The target is the bacterial UPF0122 protein HYG85_00110.

Target sequence: MSNIFKKTLLYDFYGELLTKHQKEIYELYHLNDFSLGEISEQLKISRQGVHDTLKRCEKQLENYENKLQLVDKFLINKQNVEKIYNYASEILDSFNEDKQSQEIVANRIVSIQETCNRILEDL

Starting nanobody, numbered sequentially along the chain: QLQLVESGGGLVQAGGSLRLSCTASGSALVMGWFRQGPGKEREFVAVIRVSDGSTYYVDSVKGRFTISRDNAKNTLYLQMNSLKSEDTAVYYCAAYAKSGSIGRWYWGKGTRVTVSS

Predicted starting complex, target first:
């Protein structure tokens, strides 16, 4: 997973827990790819002030994720949905082969049921 | 849209206690309390993860405030003990909820808490 993707997810889930000032700086730096100098100039604060604010934001977002795990649960459920899709595709492919084992189809259906149960447990 | 209605604000003496309530019209993944003091930005107070009851508090309220939830009533609580003048603020209920594939934070109108010395 890319660093930008992770930073975006953390912000999507937890950005509202930051102050307005923190949100501004985080968005400019991580989402819009502004340099510390550009942010310093735009917001009329020191480069050190921008850097210190970013470090604080990043640590706060990580602390929220450590406790609430909204990003982790999202990613796990996304992976489980992808597994279900793949199992279903394999079942469909077996019908195209005409001589697919009933055992293979049954195993994929069981895997779908088990993966659905894992998703339901995380709800 | 998820709606949040706070209640329980009022005037209380320093050292006293107050319990805030927030009723939600639907399901949420996370619920919490924020506050905005006079001349200050809105700040985080406490959150609870609905699925397992895990909590997180801002340091200034640890040991004094307790967030909890009644699943049957879909109601969030904030028990505030050992109140200080610094706790004077408008308290907002907030919830993170999904509408389809998109999640967002929803906010109540707020309830005022005043702590007198």
């Amino acid at each position: 997973m890319s660093n930008i993707f992770k930073k975006t997810l953390l912000y999507d889930f937890y950005g509202e827990l930051l102050t307005k000032h923190q949100k501004e700086i985080y968005e400019l730096y991580h989402l819009n790819d502004f340099s510390l100098g550009e942010i310093s100039e735009q917001l009329k604060i020191s480069r050190q002030g921008v850097h210190d604010t970013l470090k604080r934001c990043e640590k706060q977002l990580e602390n929220y994720e450590n406790k609430l795990q909204l990003v982790d649960k999202f990613l796990i459920n996304k992976q489980n949905v992808e597994k279900i899709y793949n199992y279903a595709s394999e079942i469909l492919d077996s019908f195209n082969e005409d001589k697919q084992s009933q055992e293979i189809v049954a195993n994929r259906i069981v895997s779908i049921q088990e993966t659905c149960n894992r998703i339901l447990e995380d709800l | 849209q998820l709606q949040l209605v706070e209640s329980g604000g009022g005037l209380v003496q320093a050292g006293g206690s107050l319990r805030l309530s927030c009723t939600a019209s639907g399901s949420a993944l996370v619920m919490g309390w924020f506050r905005q003091g006079p001349g200050k930005e809105r700040e985080f107070v406490a959150v609870i993860r609905v699925s397992d009851g895990s909590t997180y508090y801002v340091d200034s309220v640890k040991g004094r405030f307790t967030i909890s939830r009644d699943n049957a009533k879909n109601t969030l609580y904030l028990q505030m003990n050992s109140l200080k003048s610094e706790d004077t603020a408008v308290y907002y209920c907030a919830a993170y909820a999904k509408s389809g594939s998109i999640g967002r934070w929803y906010w109540g109108k707020g309830t005022r808490v005043t702590v007198s010395s």

Nothing here is measured in a laboratory: the structures and the effect of every swap are computed predictions.

The first design swaps binder valine 47 to leucine and tyrosine 56 to arginine, and the predicted effect is negative. In the parent, the best design so far, Val47 rests on target Leu68 and Tyr56 on target Tyr64 and Lys67. The variant cannot be placed reliably. Leucine may crowd its site, or arginine may be repelled by Lys67.

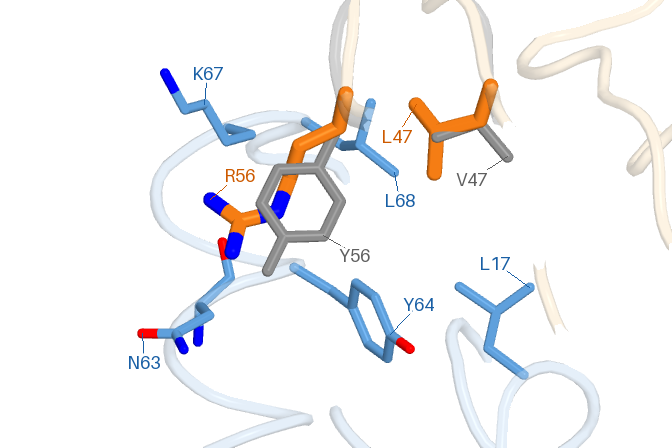
Valine 47 to leucine and tyrosine 56 to arginine, overlaid on the parent's pose, with old side chains gray, new ones orange and target residues, including Tyr64, Lys67 and Leu68, blue. These views use one predicted model apiece and draw its polar contacts as dashes; the text counts only contacts that most of the models share.

Swapping valine 30 to tyrosine is expected to hurt. The valine makes a hydrophobic contact with target Leu70, whereas tyrosine leaves the binding geometry uncertain. Its ring may be too large for the space.

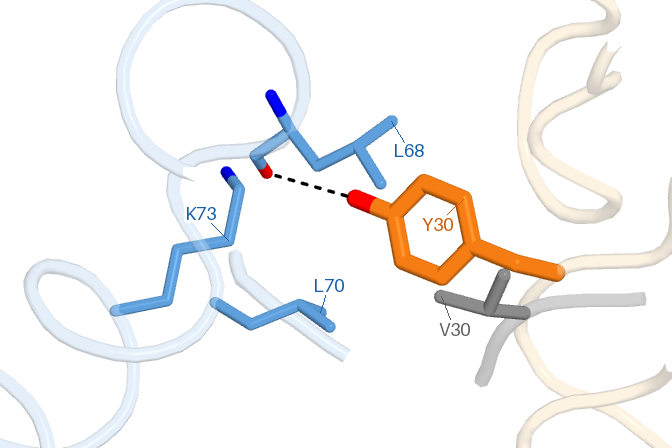
Valine 30 to tyrosine, near target Leu68, Leu70 and Lys73.

With threonine 55 to isoleucine and tyrosine 96 to leucine, the predicted effect is positive. Position 55 grazes target Lys67 before and after. Tyr96 lies against target Phe13, while Leu96 only brushes Phe13 and Leu70. Elsewhere, binder Ile102 gains contact with target Asp12 and Phe74, and binder Phe44 leaves target Tyr64. The smaller leucine may let the neighboring loop settle, but neither swap can be credited alone. Both are carried forward.

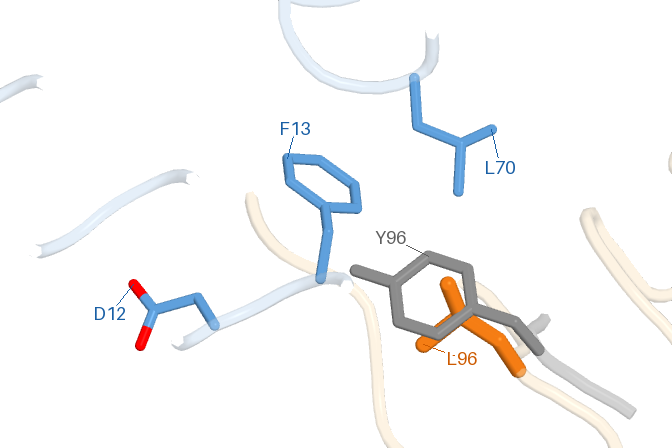
Tyrosine 96 to leucine, with target Asp12, Phe13 and Leu70.

Arginine 49 to lysine, paired with tyrosine 56 to glutamate, is expected to hurt. Arg49 hydrogen-bonds to the backbone of target Leu68, and Tyr56 lies across target Asn63, Tyr64 and Lys67. No dependable pose emerges for this design. Glutamate probably cannot replace the ring's broad surface, though the lysine may also contribute.

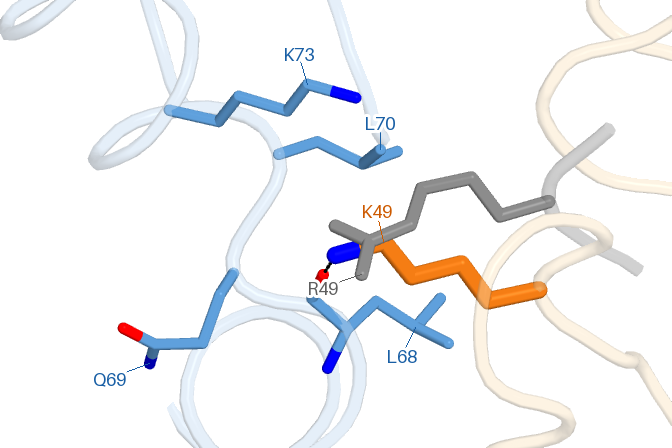
Arginine 49 to lysine, beside target Leu68, Gln69, Leu70 and Lys73.

For leucine 29 to aspartate, the predicted effect is negative. Leu29 only skims target Phe13, so lost contact hardly explains why the pose becomes uncertain. A charge beside that nonpolar ring may be unfavorable.

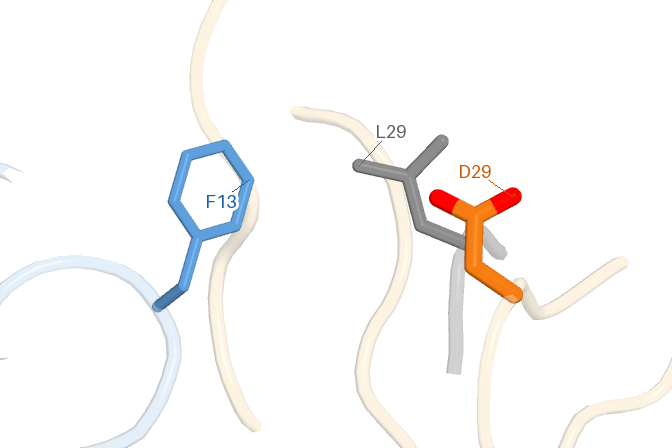
Leucine 29 to aspartate, near target Phe13.

Changing tryptophan 105 to leucine is expected to hurt badly. Trp105 covers target Glu16 and Leu17 and hydrogen-bonds to the backbone of target Phe13. A leucine side chain cannot make that bond and may offer nothing in exchange, although the pose is too doubtful to tell.

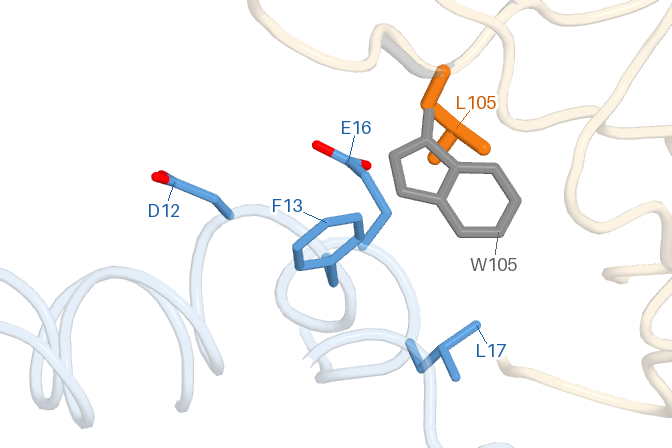
Tryptophan 105 to leucine, overlaid on the parent's pose near target Phe13, Glu16 and Leu17.

Changing arginine 49 to asparagine is expected to help. Asn49 gives up arginine's packing against target Leu68 but keeps the hydrogen bond to its backbone, and no longer puts a positive charge near target Lys73. Binder Asp52 now forms a salt bridge with that lysine, and binder Phe44 regains target Tyr64. Relieving repulsion while preserving the bond is the likely benefit. This design becomes the parent.

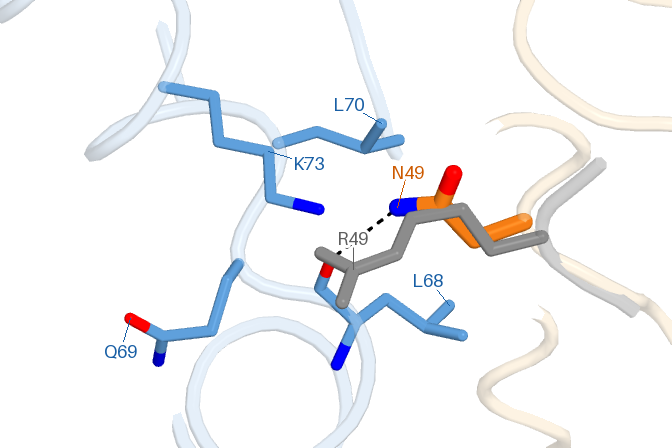
Arginine 49 to asparagine, beside target Leu68 and Lys73.

The next design combines glycine 103 to asparagine with tryptophan 105 to arginine, and the predicted effect is strongly negative. In the parent, Gly103 has no consistent partner and Trp105 leans on target Glu16. Arginine might seem to suit that acid, yet the complex has no trustworthy arrangement. Losing either the ring or glycine's flexibility could disturb the loop.

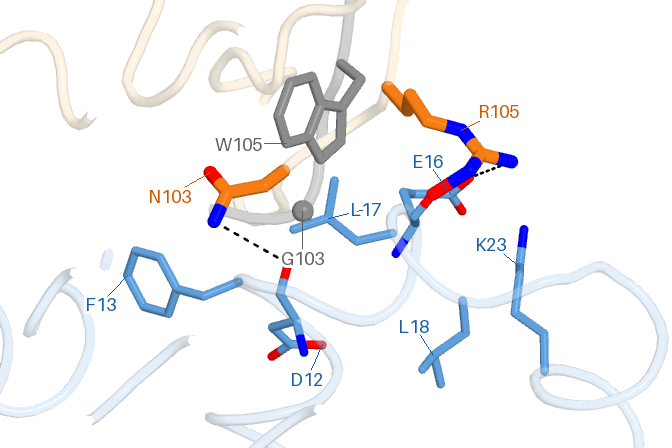
Glycine 103 to asparagine and tryptophan 105 to arginine, with target Asp12, Phe13, Glu16 and Leu17.

Serine 51 to threonine together with aspartate 52 to isoleucine has a roughly neutral predicted effect. Target Lys73 loses its hydrogen bond from Ser51 and its salt bridge with Asp52. Thr51 only brushes target Lys73 and Leu123, and Ile52 grazes target Lys67, Leu68 and Gln69. These polar links therefore appear dispensable. The parent is retained.

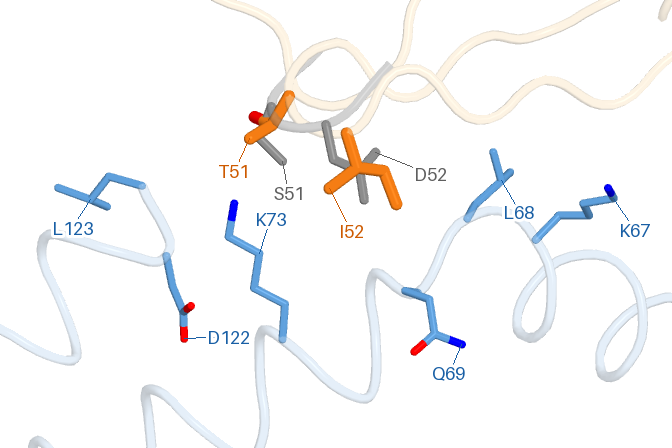
Serine 51 to threonine and aspartate 52 to isoleucine, near target Lys67, Gln69, Lys73 and Leu123.

Swapping aspartate 52 to glutamine and isoleucine 55 to phenylalanine is expected to make little difference. Gln52 trades the salt bridge for glancing contact with target Leu68, Gln69 and Lys73, while position 55 stays at the fringe by target Lys67. Binder Phe34 also loses target Leu17, and binder Ile102 loses target Asp12. Again the salt bridge seems optional, and neither swap is kept.

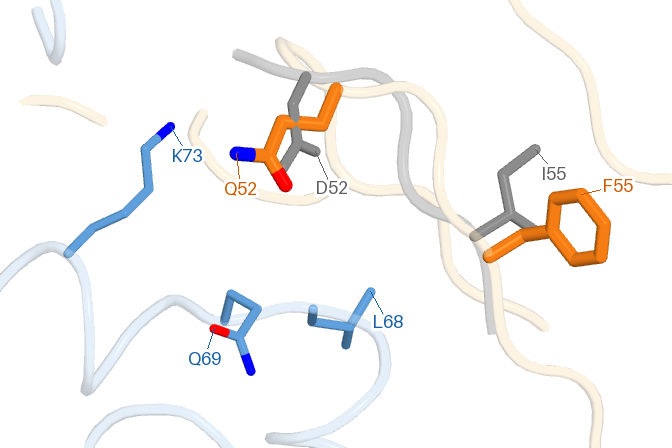
Aspartate 52 to glutamine and isoleucine 55 to phenylalanine, with target Leu68, Gln69 and Lys73.

For serine 54 to phenylalanine, the predicted effect is strongly negative. Ser54 sits against target Leu68 and hydrogen-bonds to the backbone of target Lys67. Phenylalanine lacks the hydroxyl and is probably too bulky so near the target's main chain, and no clear pose results.

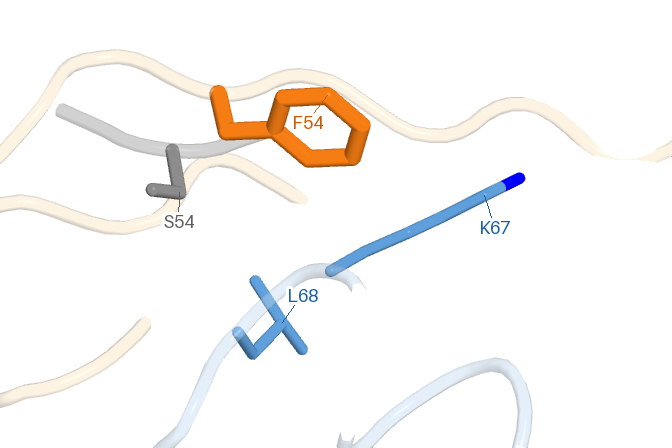
Serine 54 to phenylalanine, beside target Lys67 and Leu68.

Asparagine 49 to isoleucine is expected to hurt greatly. The amide of Asn49 can donate a hydrogen bond to the backbone of target Leu68, which isoleucine's branched hydrocarbon cannot. The binder's placement becomes unreliable, suggesting that this site needs a donor more than hydrophobic bulk.

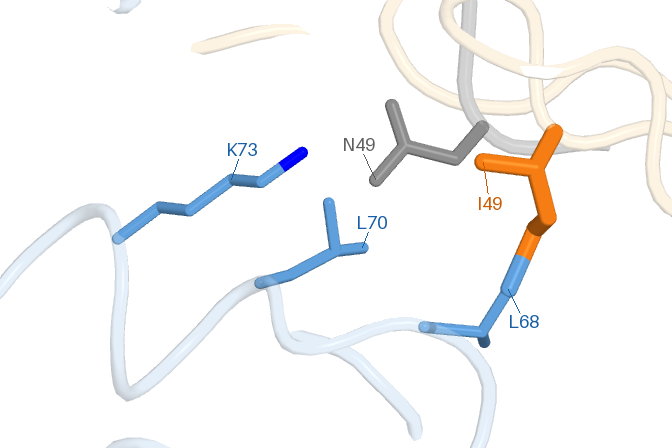
Asparagine 49 to isoleucine, near target Leu68, Leu70 and Lys73.

A design with asparagine 49 to aspartate and isoleucine 102 to histidine has a strongly negative predicted effect. Asp49 touches target Leu68 and forms a salt bridge with target Lys73, but loses the backbone hydrogen bond. Ile102 nestles against target Asp12, Phe13 and Phe74, whereas His102 scarcely reaches Asp12. Either loss could outweigh both the new salt bridge and a restored bond from binder Trp105 to the backbone of target Phe13.

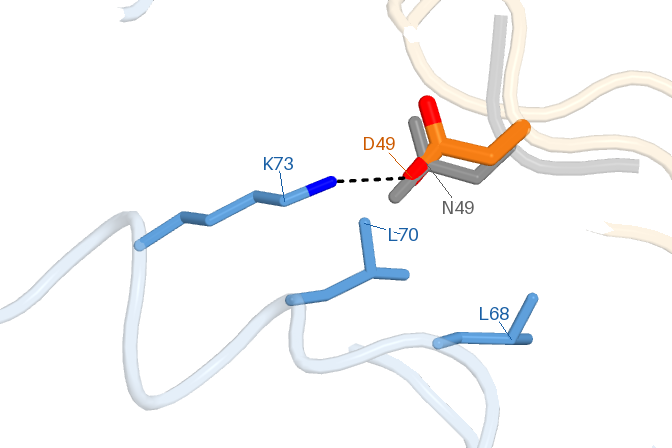
Asparagine 49 to aspartate, with target Leu68, Leu70 and Lys73.

Swapping tryptophan 105 to alanine is expected to help. Ala105 still touches target Glu16 and now hydrogen-bonds to it through the binder's backbone. The pose shifts: binder Val30 meets target Leu68, binder Val47 meets target Tyr64, and binder Tyr56 hydrogen-bonds to target Asn63. In exchange, binder Phe34, Glu41 and Phe44 lose contact with target Glu16, Lys20 and Leu17, respectively. A very small side chain may allow a close approach that leucine and arginine do not, though those were tried in earlier parents. The swap is carried forward.

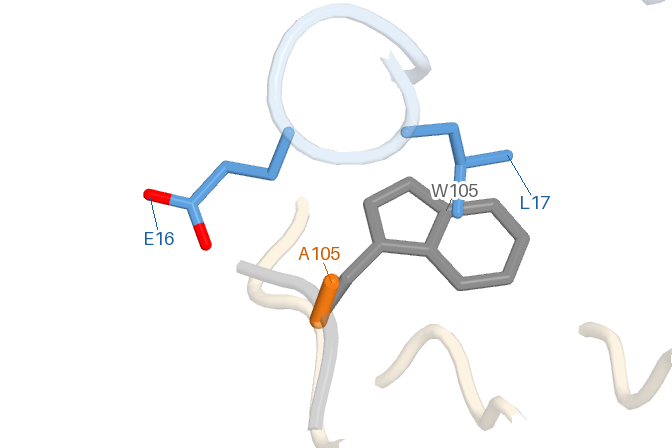
Tryptophan 105 to alanine near target Glu16 and Leu17, with the old binder overlaid on the new pose.

Serine 54 to tyrosine is expected to hurt severely. In this parent Ser54 only skims target Lys67 and Leu68, yet tyrosine leaves the pose unresolved. Taken with the phenylalanine design, this points to crowding more than to a lost hydrogen bond.

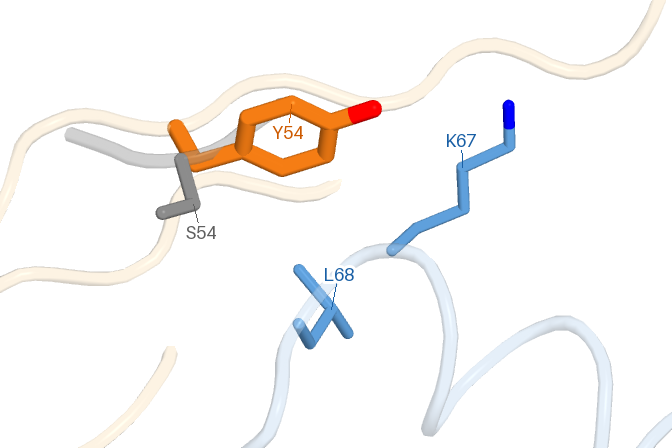
Serine 54 to tyrosine, beside target Lys67 and Leu68.

With glycine 103 to lysine, the predicted effect is about neutral. A main-chain hydrogen bond between Gly103 and target Asp12 gives way to packing of Lys103 against target Phe13. Binder Lys98 leaves that ring, and binder Trp107 leaves target Leu17. Gains and losses seem to balance, and the parent stands.

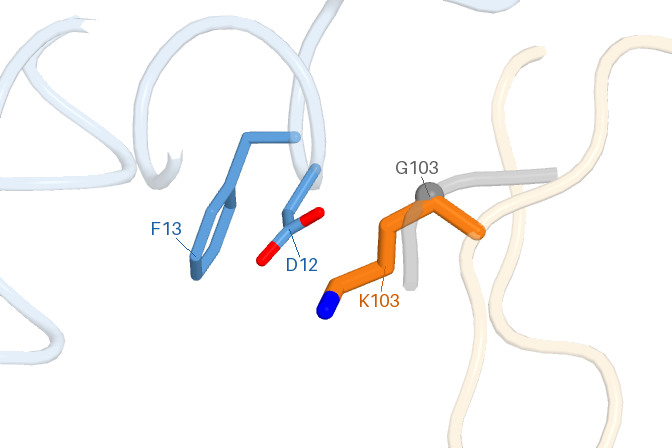
Glycine 103 to lysine, near target Asp12 and Phe13.

The best design overall carries threonine 55 to isoleucine, tyrosine 96 to leucine, arginine 49 to asparagine and tryptophan 105 to alanine. Relative to the start, their combined predicted effect is strongly positive, although confidence in the modelled interface is only moderate.

Final sequence: QLQLVESGGGLVQAGGSLRLSCTASGSALVMGWFRQGPGKEREFVAVINVSDGSIYYVDSVKGRFTISRDNAKNTLYLQMNSLKSEDTAVYYCAALAKSGSIGRAYWGKGTRVTVSS

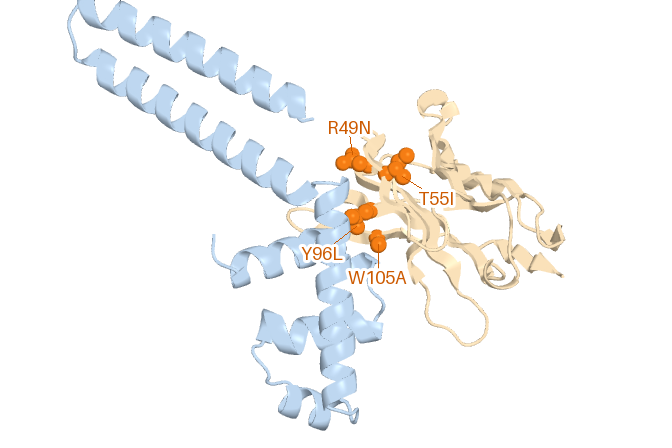
The whole final complex, with the target pale blue, the binder pale orange and side chains that differ from the start as orange spheres.

The predictions favor a binder that lays nonpolar side chains across the target's helices. Binder Leu29, Val30, Phe44 and Val47 together cover target Tyr64, Leu68 and Leu70, while binder Phe34, Leu96 and Trp107 gather around target Leu17. Binder Tyr56 sets its ring against target Asn63, Tyr64 and Lys67, and binder Lys98 rests on target Phe13.

Among polar contacts, they favor a neutral hydrogen-bond donor at binder position 49, facing the backbone of target Leu68. Alanine is preferred at 105, where the binder's backbone can then reach target Glu16. Binder positions 51, 52, 55 and 103 appear tolerant, and a salt bridge to target Lys73 seems to add little.

The predictions disfavor aromatic bulk at binder positions 30 and 54, aspartate at 29, isoleucine at 49 and leucine at 105. Charged residues at 56, lysine or aspartate at 49, histidine at 102 and arginine at 105 also warrant caution, though each is seen only alongside another swap.